# Reading a nanobody interface on a DUF86 protein

An aspartate sits on a helix of the target, a DUF86 domain-containing protein, holding its negative charge right beside a patch of hydrophobic side chains. The binder modelled against this mixed surface is a nanobody.

Target sequence: MKGLITDKTRVIHIIEAITEIEKYLNGVSYDDFLANSEKRFATVKQIEIVGEACNALTPEFKERHPEIEWKPIRGFRNISIHEYFAVNFHIVWEIAQNDLPVLKQQFQDALLKFPE

Starting nanobody: EVQLLESGGGLVQPGGSLRLSCAASGFTFSDYGMSWVRQAPGKGPEWVSGISAFLGKTYYARSVKGRFTISRDNSKNTLYLQMNSLRAEDTAVYYCARGFPPPRGGSGGYYFDYRGQGTLVTVSS

Backbone model:
């Protein structure tokens, strides 16, 4: 029997995906990131996962969390281009360094508000 | 070929407002986080505010939080700083800068690969 994926479960997956990126990039400079295709594409995949999970959250959840930039987050699904290596790795780095830490905190705060 | 051109500086009384603009060219503006940095006479540069490239998240130094608002218009390649409730200590040359603080564990300096010539803001009573 197939279980439903709840908003709470999706929030947990988002936090886990961001946490994976933090592990990949711990102590990693921009130059190291550009030189390491494994880190680059692993980071892209996790951003894509965040975007997909965000897209699947209910409108009701999104209305309760106007502090989260829902419209531009839709673009996370498009970071991975089906064409090979058209990915803009500078923007991938910018997302990981300047956007995801705040987003993680926002989802962590949201997680505390779910009923048991 | 990266060019950043600030404008909107001037003389204003304490409590007044100014809006700074920065026209950007020579790069894909929407791909870069942007910052405002200021330098008061006789002091080192101070990061004032930043806005991230993708989500557009805004960040402020404690000294300006609640008074200044950073924004960007990617369709016009323009960065803005709305400065309200200005104080004498806000007197400085304000620079538009491309970049955000470099990633480091816990703390760090700021990485700016390009900045403009600056625009002078004088807050005088």
């Amino acid at each position: 029997m197939k279980g439903l994926i709840t908003d709470k479960t999706r929030v947990i997956h988002i936090i886990e995906a961001i946490t994976e990126i933090e592990k990949y990039l711990n102590g990693v400079s921009y130059d190291d990131f550009l030189a390491n295709s494994e880190k680059r594409f692993a980071t892209v995949k996790q951003i894509e996962i965040v975007g997909e999970a965000c897209n699947a959250l209910t409108p009701e959840f999104k209305e309760r969390h106007p502090e989260i930039e829902w419209k531009p987050i839709r673009g996370f699904r498009n970071i991975s281009i089906h064409e090979y290596f058209a990915v803009n790795f500078h923007i991938v780095w910018e997302i990981a360094q300047n956007d995801l830490p705040v987003l993680k905190q926002q989802f962590q705060d949201a997680l505390l508000k779910f009923p048991e | 070929e990266v060019q950043l051109l600030e404008s909107g500086g001037g003389l204003v009384q304490p409590g007044g407002s100014l809006r700074l603009s920065c026209a950007a060219s020579g790069f894909t503006f929407s791909d870069y986080g942007m910052s405002w940095v200021r330098q008061a006479p006789g002091k080192g540069p101070e990061w004032v505010s930043g806005i991230s490239a993708f989500l557009g998240k805004t960040y402020y130094a404690r000294s300006v939080k609640g008074r200044f608002t950073i924004s960007r218009d990617n369709s016009k390649n323009t960065l803005y700083l709305q400065m309200n409730s200005l104080r004498a200590e806000d007197t400085a040359v304000y620079y538009c800068a491309r970049g955000f603080p470099p990633p480091r564990g816990g703390s760090g300096g700021y990485y700016f690969d390009y900045r403009g010539q600056g625009t002078l803001v004088t807050v005088s009573s």

Every structure and outcome here is a computed prediction, untested by experiment. Numbering runs sequentially along each chain and follows no antibody scheme.

At the start, the binder's CDR2 loop covers the patch and hydrogen-bonds to that aspartate, target Asp99. CDR1 lies by target His90 and Glu94, and CDR3 meets target Asn98. Each candidate makes one edit to the incumbent, the best binder so far, and is compared with it.

## 1. Phenylalanine 54 to glutamate

Binder Phe54, in CDR2, rests against target Gly75, Phe76, Ile79, Ile91 and Ile95. The predicted affinity with glutamate shows a steep decline from the incumbent. The candidate cannot be placed reliably on the target, probably because burying a carboxylate among nonpolar residues strips away its water and offers nothing in return.

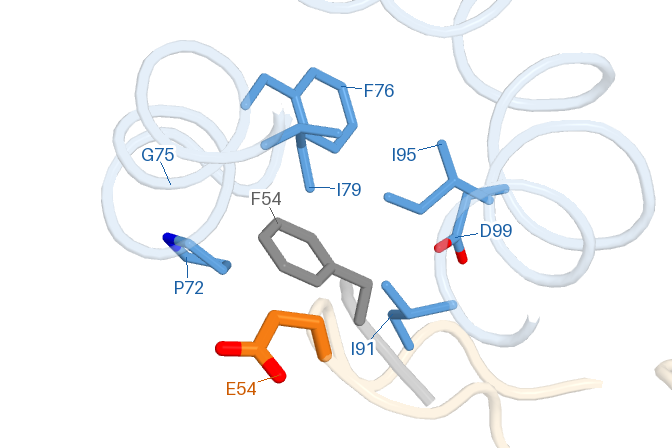
Phenylalanine 54 to glutamate, overlaid on the incumbent's pose, with the old side chain gray, the new one orange and target residues including Phe76, Ile91 and Ile95 blue. Here and below, any dashes link polar atoms that lie close in one sampled model; the discussion ignores those that don't recur across predictions.

## 2. Phenylalanine 100 to valine

Binder Phe100, in CDR3, leans on target Asn98. With valine, the modelled binder appears to bind less tightly, so Phe100 stays. No dependable arrangement of the complex emerges, which leaves the contacts unable to explain the loss in this sequence background.

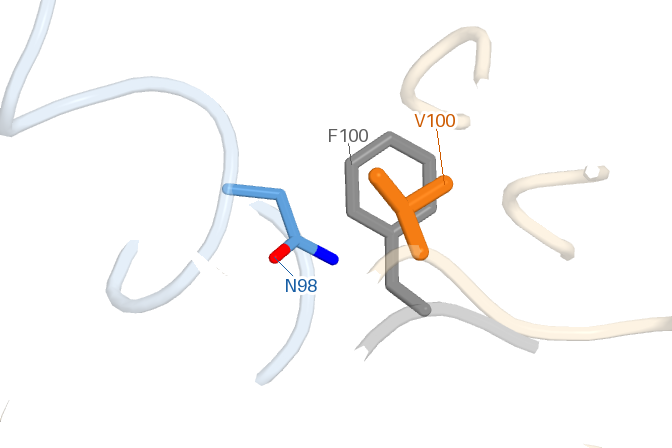
Phenylalanine 100 to valine, superimposed on the incumbent's pose beside target Asn98.

## 3. Glycine 33 to arginine

Binder Gly33, in CDR1, hydrogen-bonds through its backbone to target Glu94. I'd call arginine a heavy loser for predicted binding, and the candidate's position is uncertain. A positive charge near a glutamate sounds attractive, but a close backbone approach may leave no room for a side chain.

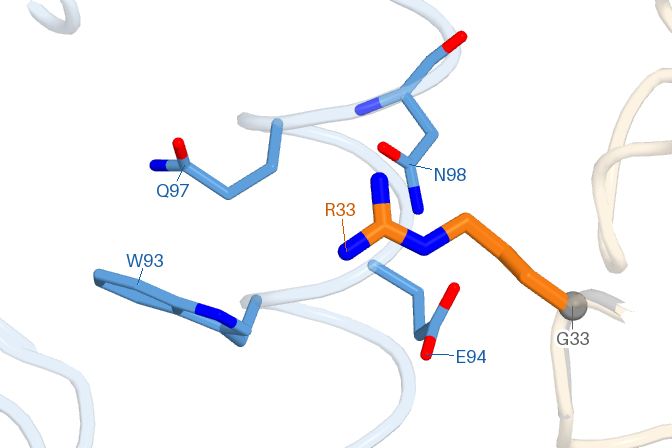
Glycine 33 to arginine, overlaid on the incumbent's pose near target Trp93, Glu94 and Asn98.

## 4. Serine 52 to lysine

Binder Ser52, in CDR2, hydrogen-bonds to target Asp99. The computed verdict on the lysine variant is an impaired binder, with no well-defined placement. Lysine could in principle pair with aspartate, but it is probably too long for a spot that a short hydroxyl already reaches.

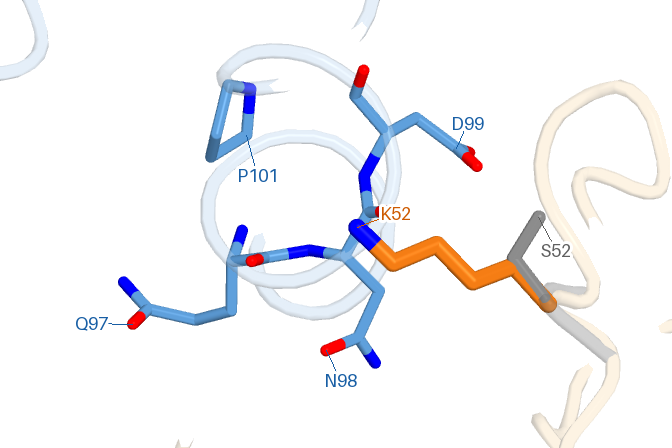
Serine 52 to lysine, set on the incumbent's pose near target Asn98 and Asp99.

## 5. Phenylalanine 54 to leucine

The ring of binder Phe54 covers the patch around target Phe76 and Ile95. Leucine is predicted to weaken binding, and its contacts cannot be assigned with confidence. The loss is milder than with glutamate, suggesting that hydrophobicity helps but that the patch also favors a broad, flat ring.

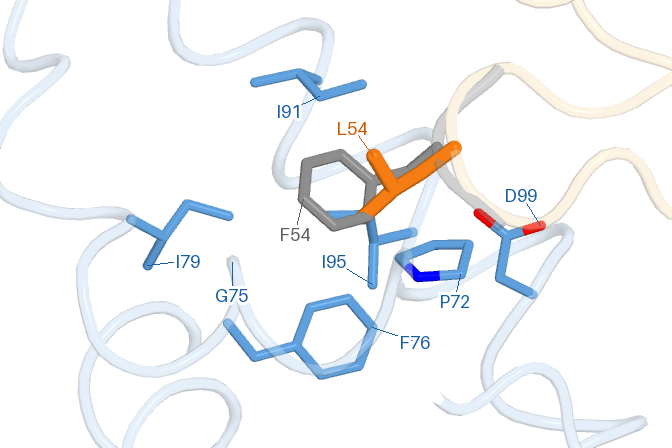
Phenylalanine 54 to leucine among target Phe76, Ile79, Ile91 and Ile95.

## 6. Lysine 57 to histidine

Binder Lys57, in CDR2, hydrogen-bonds to the backbone of target Glu67. Assuming the binder acquires histidine here, the complex is expected to be far more stable, and this candidate becomes the incumbent.

His57 gives up the Glu67 bond, hydrogen-bonds to target Asp99 and settles against both Asp99 and Val102. The likely advantage is that a compact ring supplies a polar bond and a packing surface together, with less flexibility to lose on binding than lysine has.

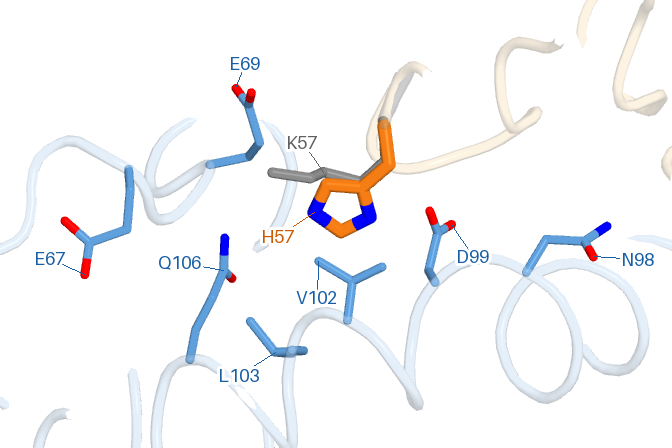
Lysine 57 to histidine, with target Glu67, Asp99 and Val102.

## 7. Phenylalanine 54 to tyrosine

Binder Phe54 touches target Gly75, Phe76 and the nearby isoleucines, and this edit adds a hydroxyl to its ring. Predicted affinity shows no real departure from the incumbent, which keeps Phe54.

Tyr54 retains most of the packing, trading target Gly75 for Pro72 and hydrogen-bonding to that proline's backbone. Binder Leu55 also gains contact with target Glu69. The new bond may only repay the cost of taking the hydroxyl out of water.

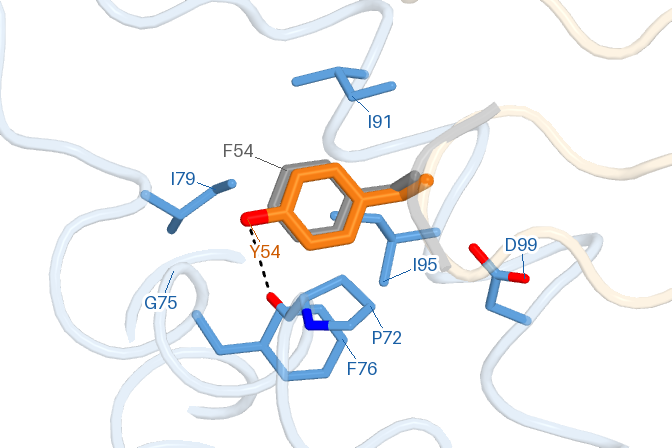
Phenylalanine 54 to tyrosine, with target Pro72, Phe76 and Ile95.

## 8. Phenylalanine 100 to alanine

Binder Phe100 lies against target Asn98. With alanine, the modelled binder appears to bind about as tightly, and the incumbent stands. Ala100 only grazes Asn98, while binder Gly33 and Ala53 lose their contacts with target Glu94. The large ring apparently brings little net benefit.

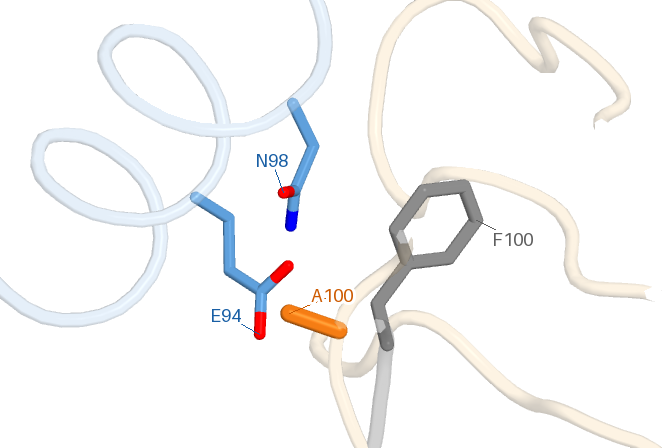
Phenylalanine 100 to alanine, near target Glu94 and Asn98.

## 9. Glycine 33 to aspartate

Binder Gly33 offers its backbone to target Glu94. I'd call aspartate a loser for predicted binding by a wide margin, and no trustworthy complex results. Repulsion from Glu94 may contribute, but since arginine also fares badly, crowding or a need for glycine's backbone freedom better explains both.

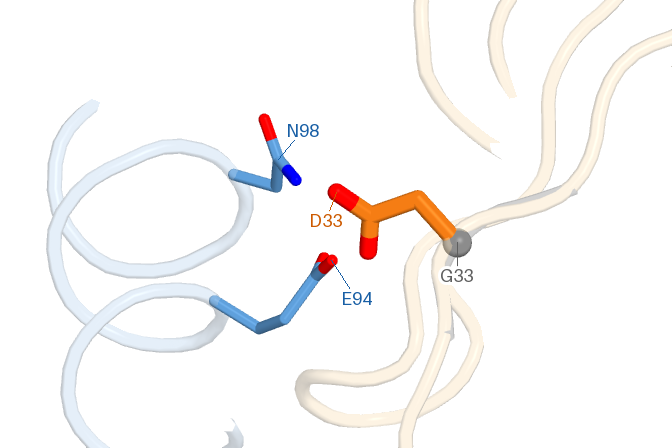
Glycine 33 to aspartate, superimposed on the incumbent's pose by target Glu94 and Asn98.

## 10. Leucine 55 to lysine

Binder Leu55, in CDR2, nestles against target Pro72, Ile73, Phe76 and Asp99, and its backbone hydrogen-bonds to Asp99. The computed verdict on lysine is a severely impaired binder whose placement is unresolved. Despite the nearby aspartate, the charge probably lands in mostly nonpolar surroundings that suit leucine.

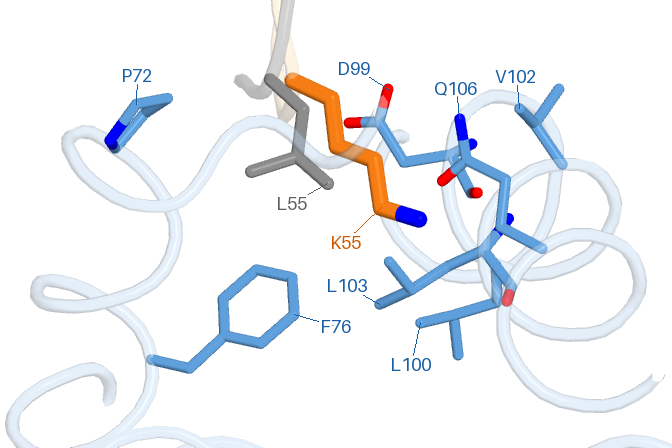
Leucine 55 to lysine, overlaid on the incumbent's pose among target Pro72, Phe76 and Asp99.

## 11. Phenylalanine 100 to valine

Binder Phe100 still contacts target Asn98, now in a design carrying His57. Valine is predicted to improve binding and is carried forward.

Val100 keeps the contact with Asn98, so the contacts alone do not explain the gain. The same edit loses in candidate 2, which differs only at position 57. Perhaps His57 steadies the binder enough for a compact side chain to pay off; an edit's value can depend on its background.

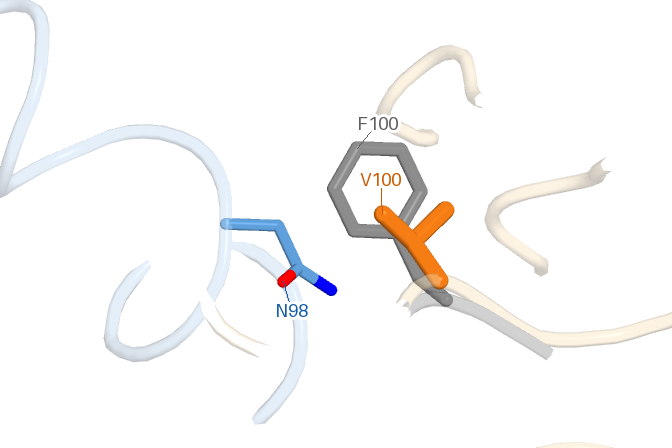
Phenylalanine 100 to valine, beside target Asn98.

## 12. Proline 101 to threonine

Binder Pro101, in CDR3, just brushes target Asn98. With threonine in its place, the complex is expected to be more stable, making this the new incumbent.

Thr101 has no persistent contact with the target, and binder Ala53 loses its contact with target Glu94. Neither change accounts for the benefit. Releasing proline's backbone constraint may let the loop sit more comfortably.

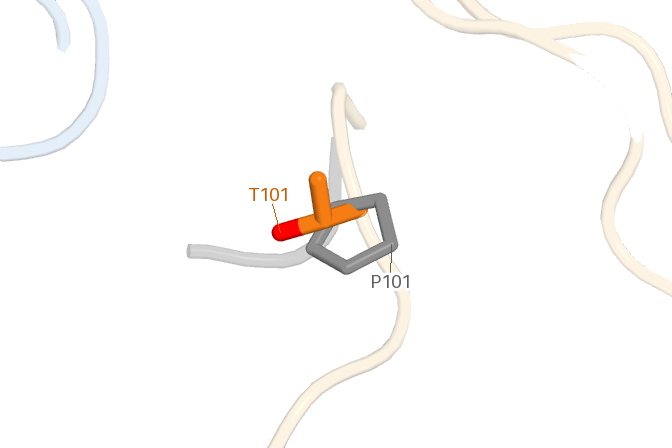
Proline 101 to threonine, with no target residue near enough to draw.

## 13. Histidine 57 to alanine

Binder His57 hydrogen-bonds to target Asp99 and presses against it and Val102. Predicted affinity with alanine declines sharply from the incumbent. Ala57 makes only glancing contact with target Asn98, Asp99 and Val102. This suggests that histidine contributes through its own interactions, beyond simply removing lysine.

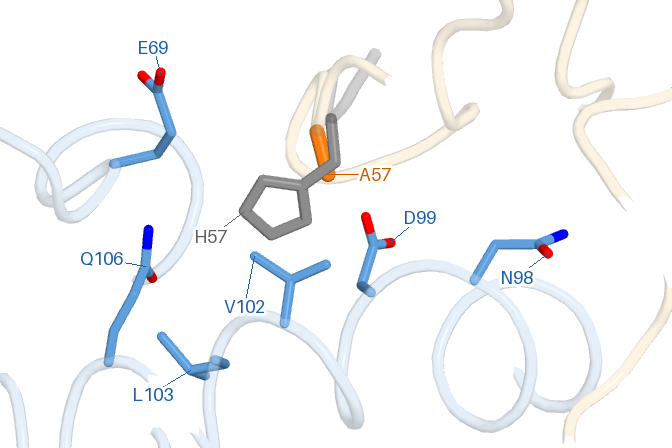
Histidine 57 to alanine, with target Asn98, Asp99 and Val102.

## 14. Valine 100 to glycine

Binder Val100 sits against target Asn98. With glycine, the modelled binder appears to bind less tightly. Gly100 keeps no lasting hold on the target, and the lost packing, perhaps along with a floppier loop, is the likely cost.

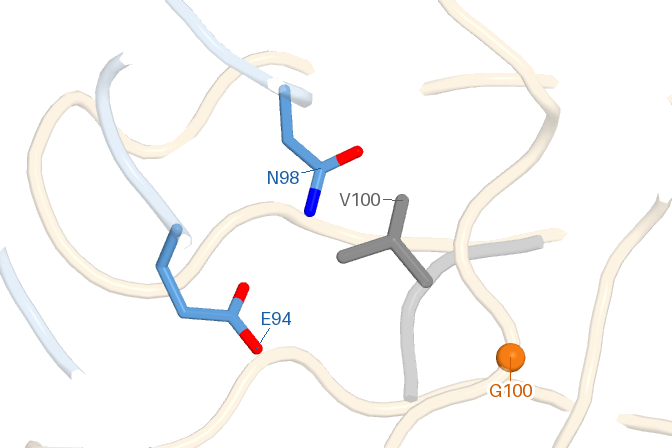
Valine 100 to glycine, near target Glu94 and Asn98.

## 15. Valine 100 to glutamate

Binder Val100 presents a small nonpolar surface to target Asn98. I'd call glutamate a decisive loser for predicted binding. Glu100 does hydrogen-bond to target Trp93, but that probably cannot offset giving up the packing and bringing a negative charge near target Glu94.

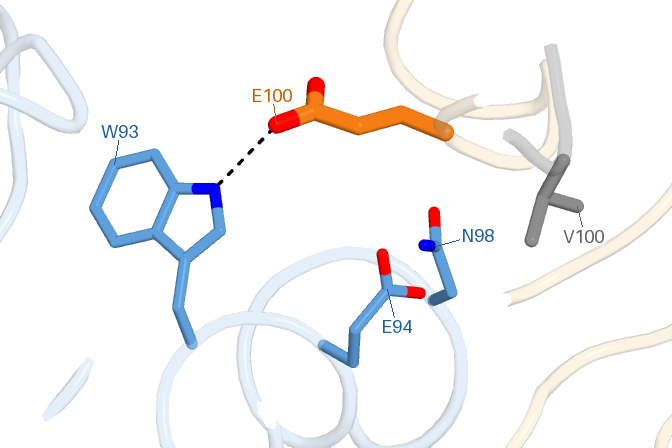
Valine 100 to glutamate, with target Trp93, Glu94 and Asn98.

## 16. Serine 52 to aspartate

In the incumbent, binder Ser52 touches target Asn98 and hydrogen-bonds to Asp99. The computed verdict on aspartate is a greatly impaired binder that finds no convincing position. The edit replaces a hydrogen-bond donor with a carboxylate, which presumably repels Asp99.

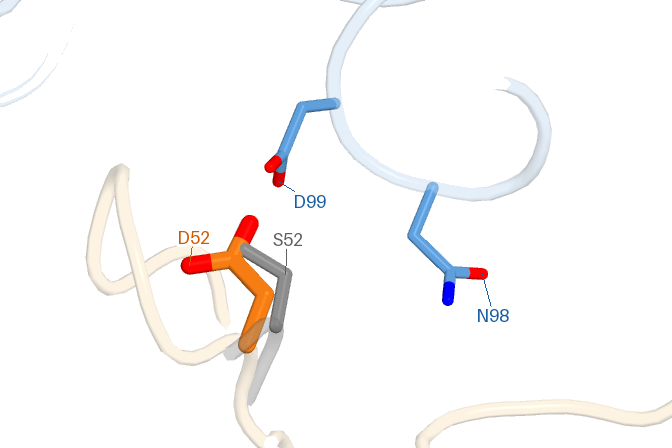
Serine 52 to aspartate, set on the incumbent's pose beside target Asn98 and Asp99.

## 17. Valine 100 to histidine

Binder Val100 meets target Asn98 with a short, branched side chain. Histidine is predicted to weaken binding greatly, so valine stays. His100 makes scant contact with Asn98. Taken with the glutamate result, this suggests that the position tolerates larger polar side chains poorly.

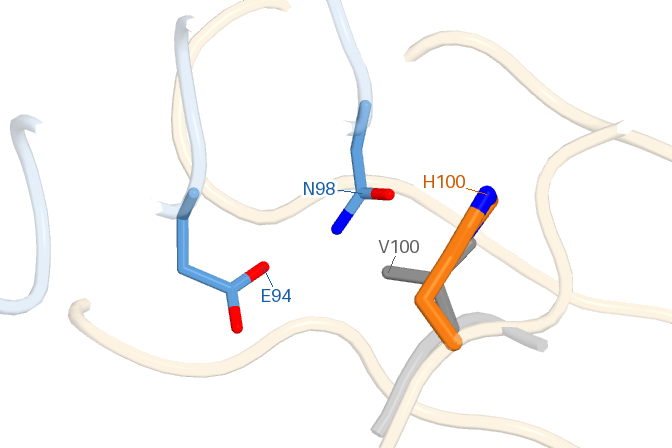
Valine 100 to histidine, near target Glu94 and Asn98.

## What this target wants from a binder

The best design overall is candidate 12, which combines lysine 57 to histidine, phenylalanine 100 to valine and proline 101 to threonine. It is predicted to bind far better than the start, and its interface is modelled with confidence.

Final nanobody: EVQLLESGGGLVQPGGSLRLSCAASGFTFSDYGMSWVRQAPGKGPEWVSGISAFLGHTYYARSVKGRFTISRDNSKNTLYLQMNSLRAEDTAVYYCARGVTPPRGGSGGYYFDYRGQGTLVTVSS

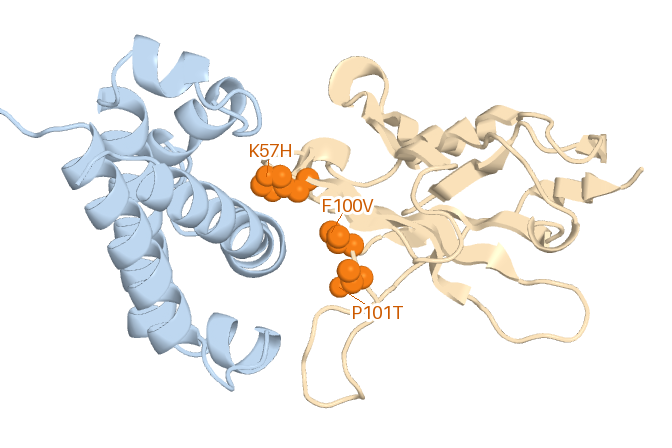
The whole final complex, with the target pale blue, the binder pale orange and the side chains that differ from the start as orange spheres.

The predictions favor an interface carried by CDR2. The target's hydrophobic patch prefers an aromatic ring at binder position 54, either phenylalanine or tyrosine, with nonpolar leucine at 55. Target Asp99 takes hydrogen bonds from the binder's small Ser52, the Leu55 backbone and His57, whose ring also covers target Val102.

In CDR3, once His57 is present, the predictions favor compact, nonpolar valine at 100 against target Asn98, and threonine over proline at 101. Other binder contacts remain untested by edits: Tyr59 meets target Val102 and the Asn98 backbone, Tyr32 and Tyr110 lie against target His90, and Gly108 shares a backbone hydrogen bond with target Tyr30.

The predictions disfavor charged replacements at binder positions 33, 52, 54, 55 and 100, even where an opposite charge lies nearby on the target. They also argue for keeping glycine at 33, and against trimming His57 to alanine or putting glycine or histidine at 100.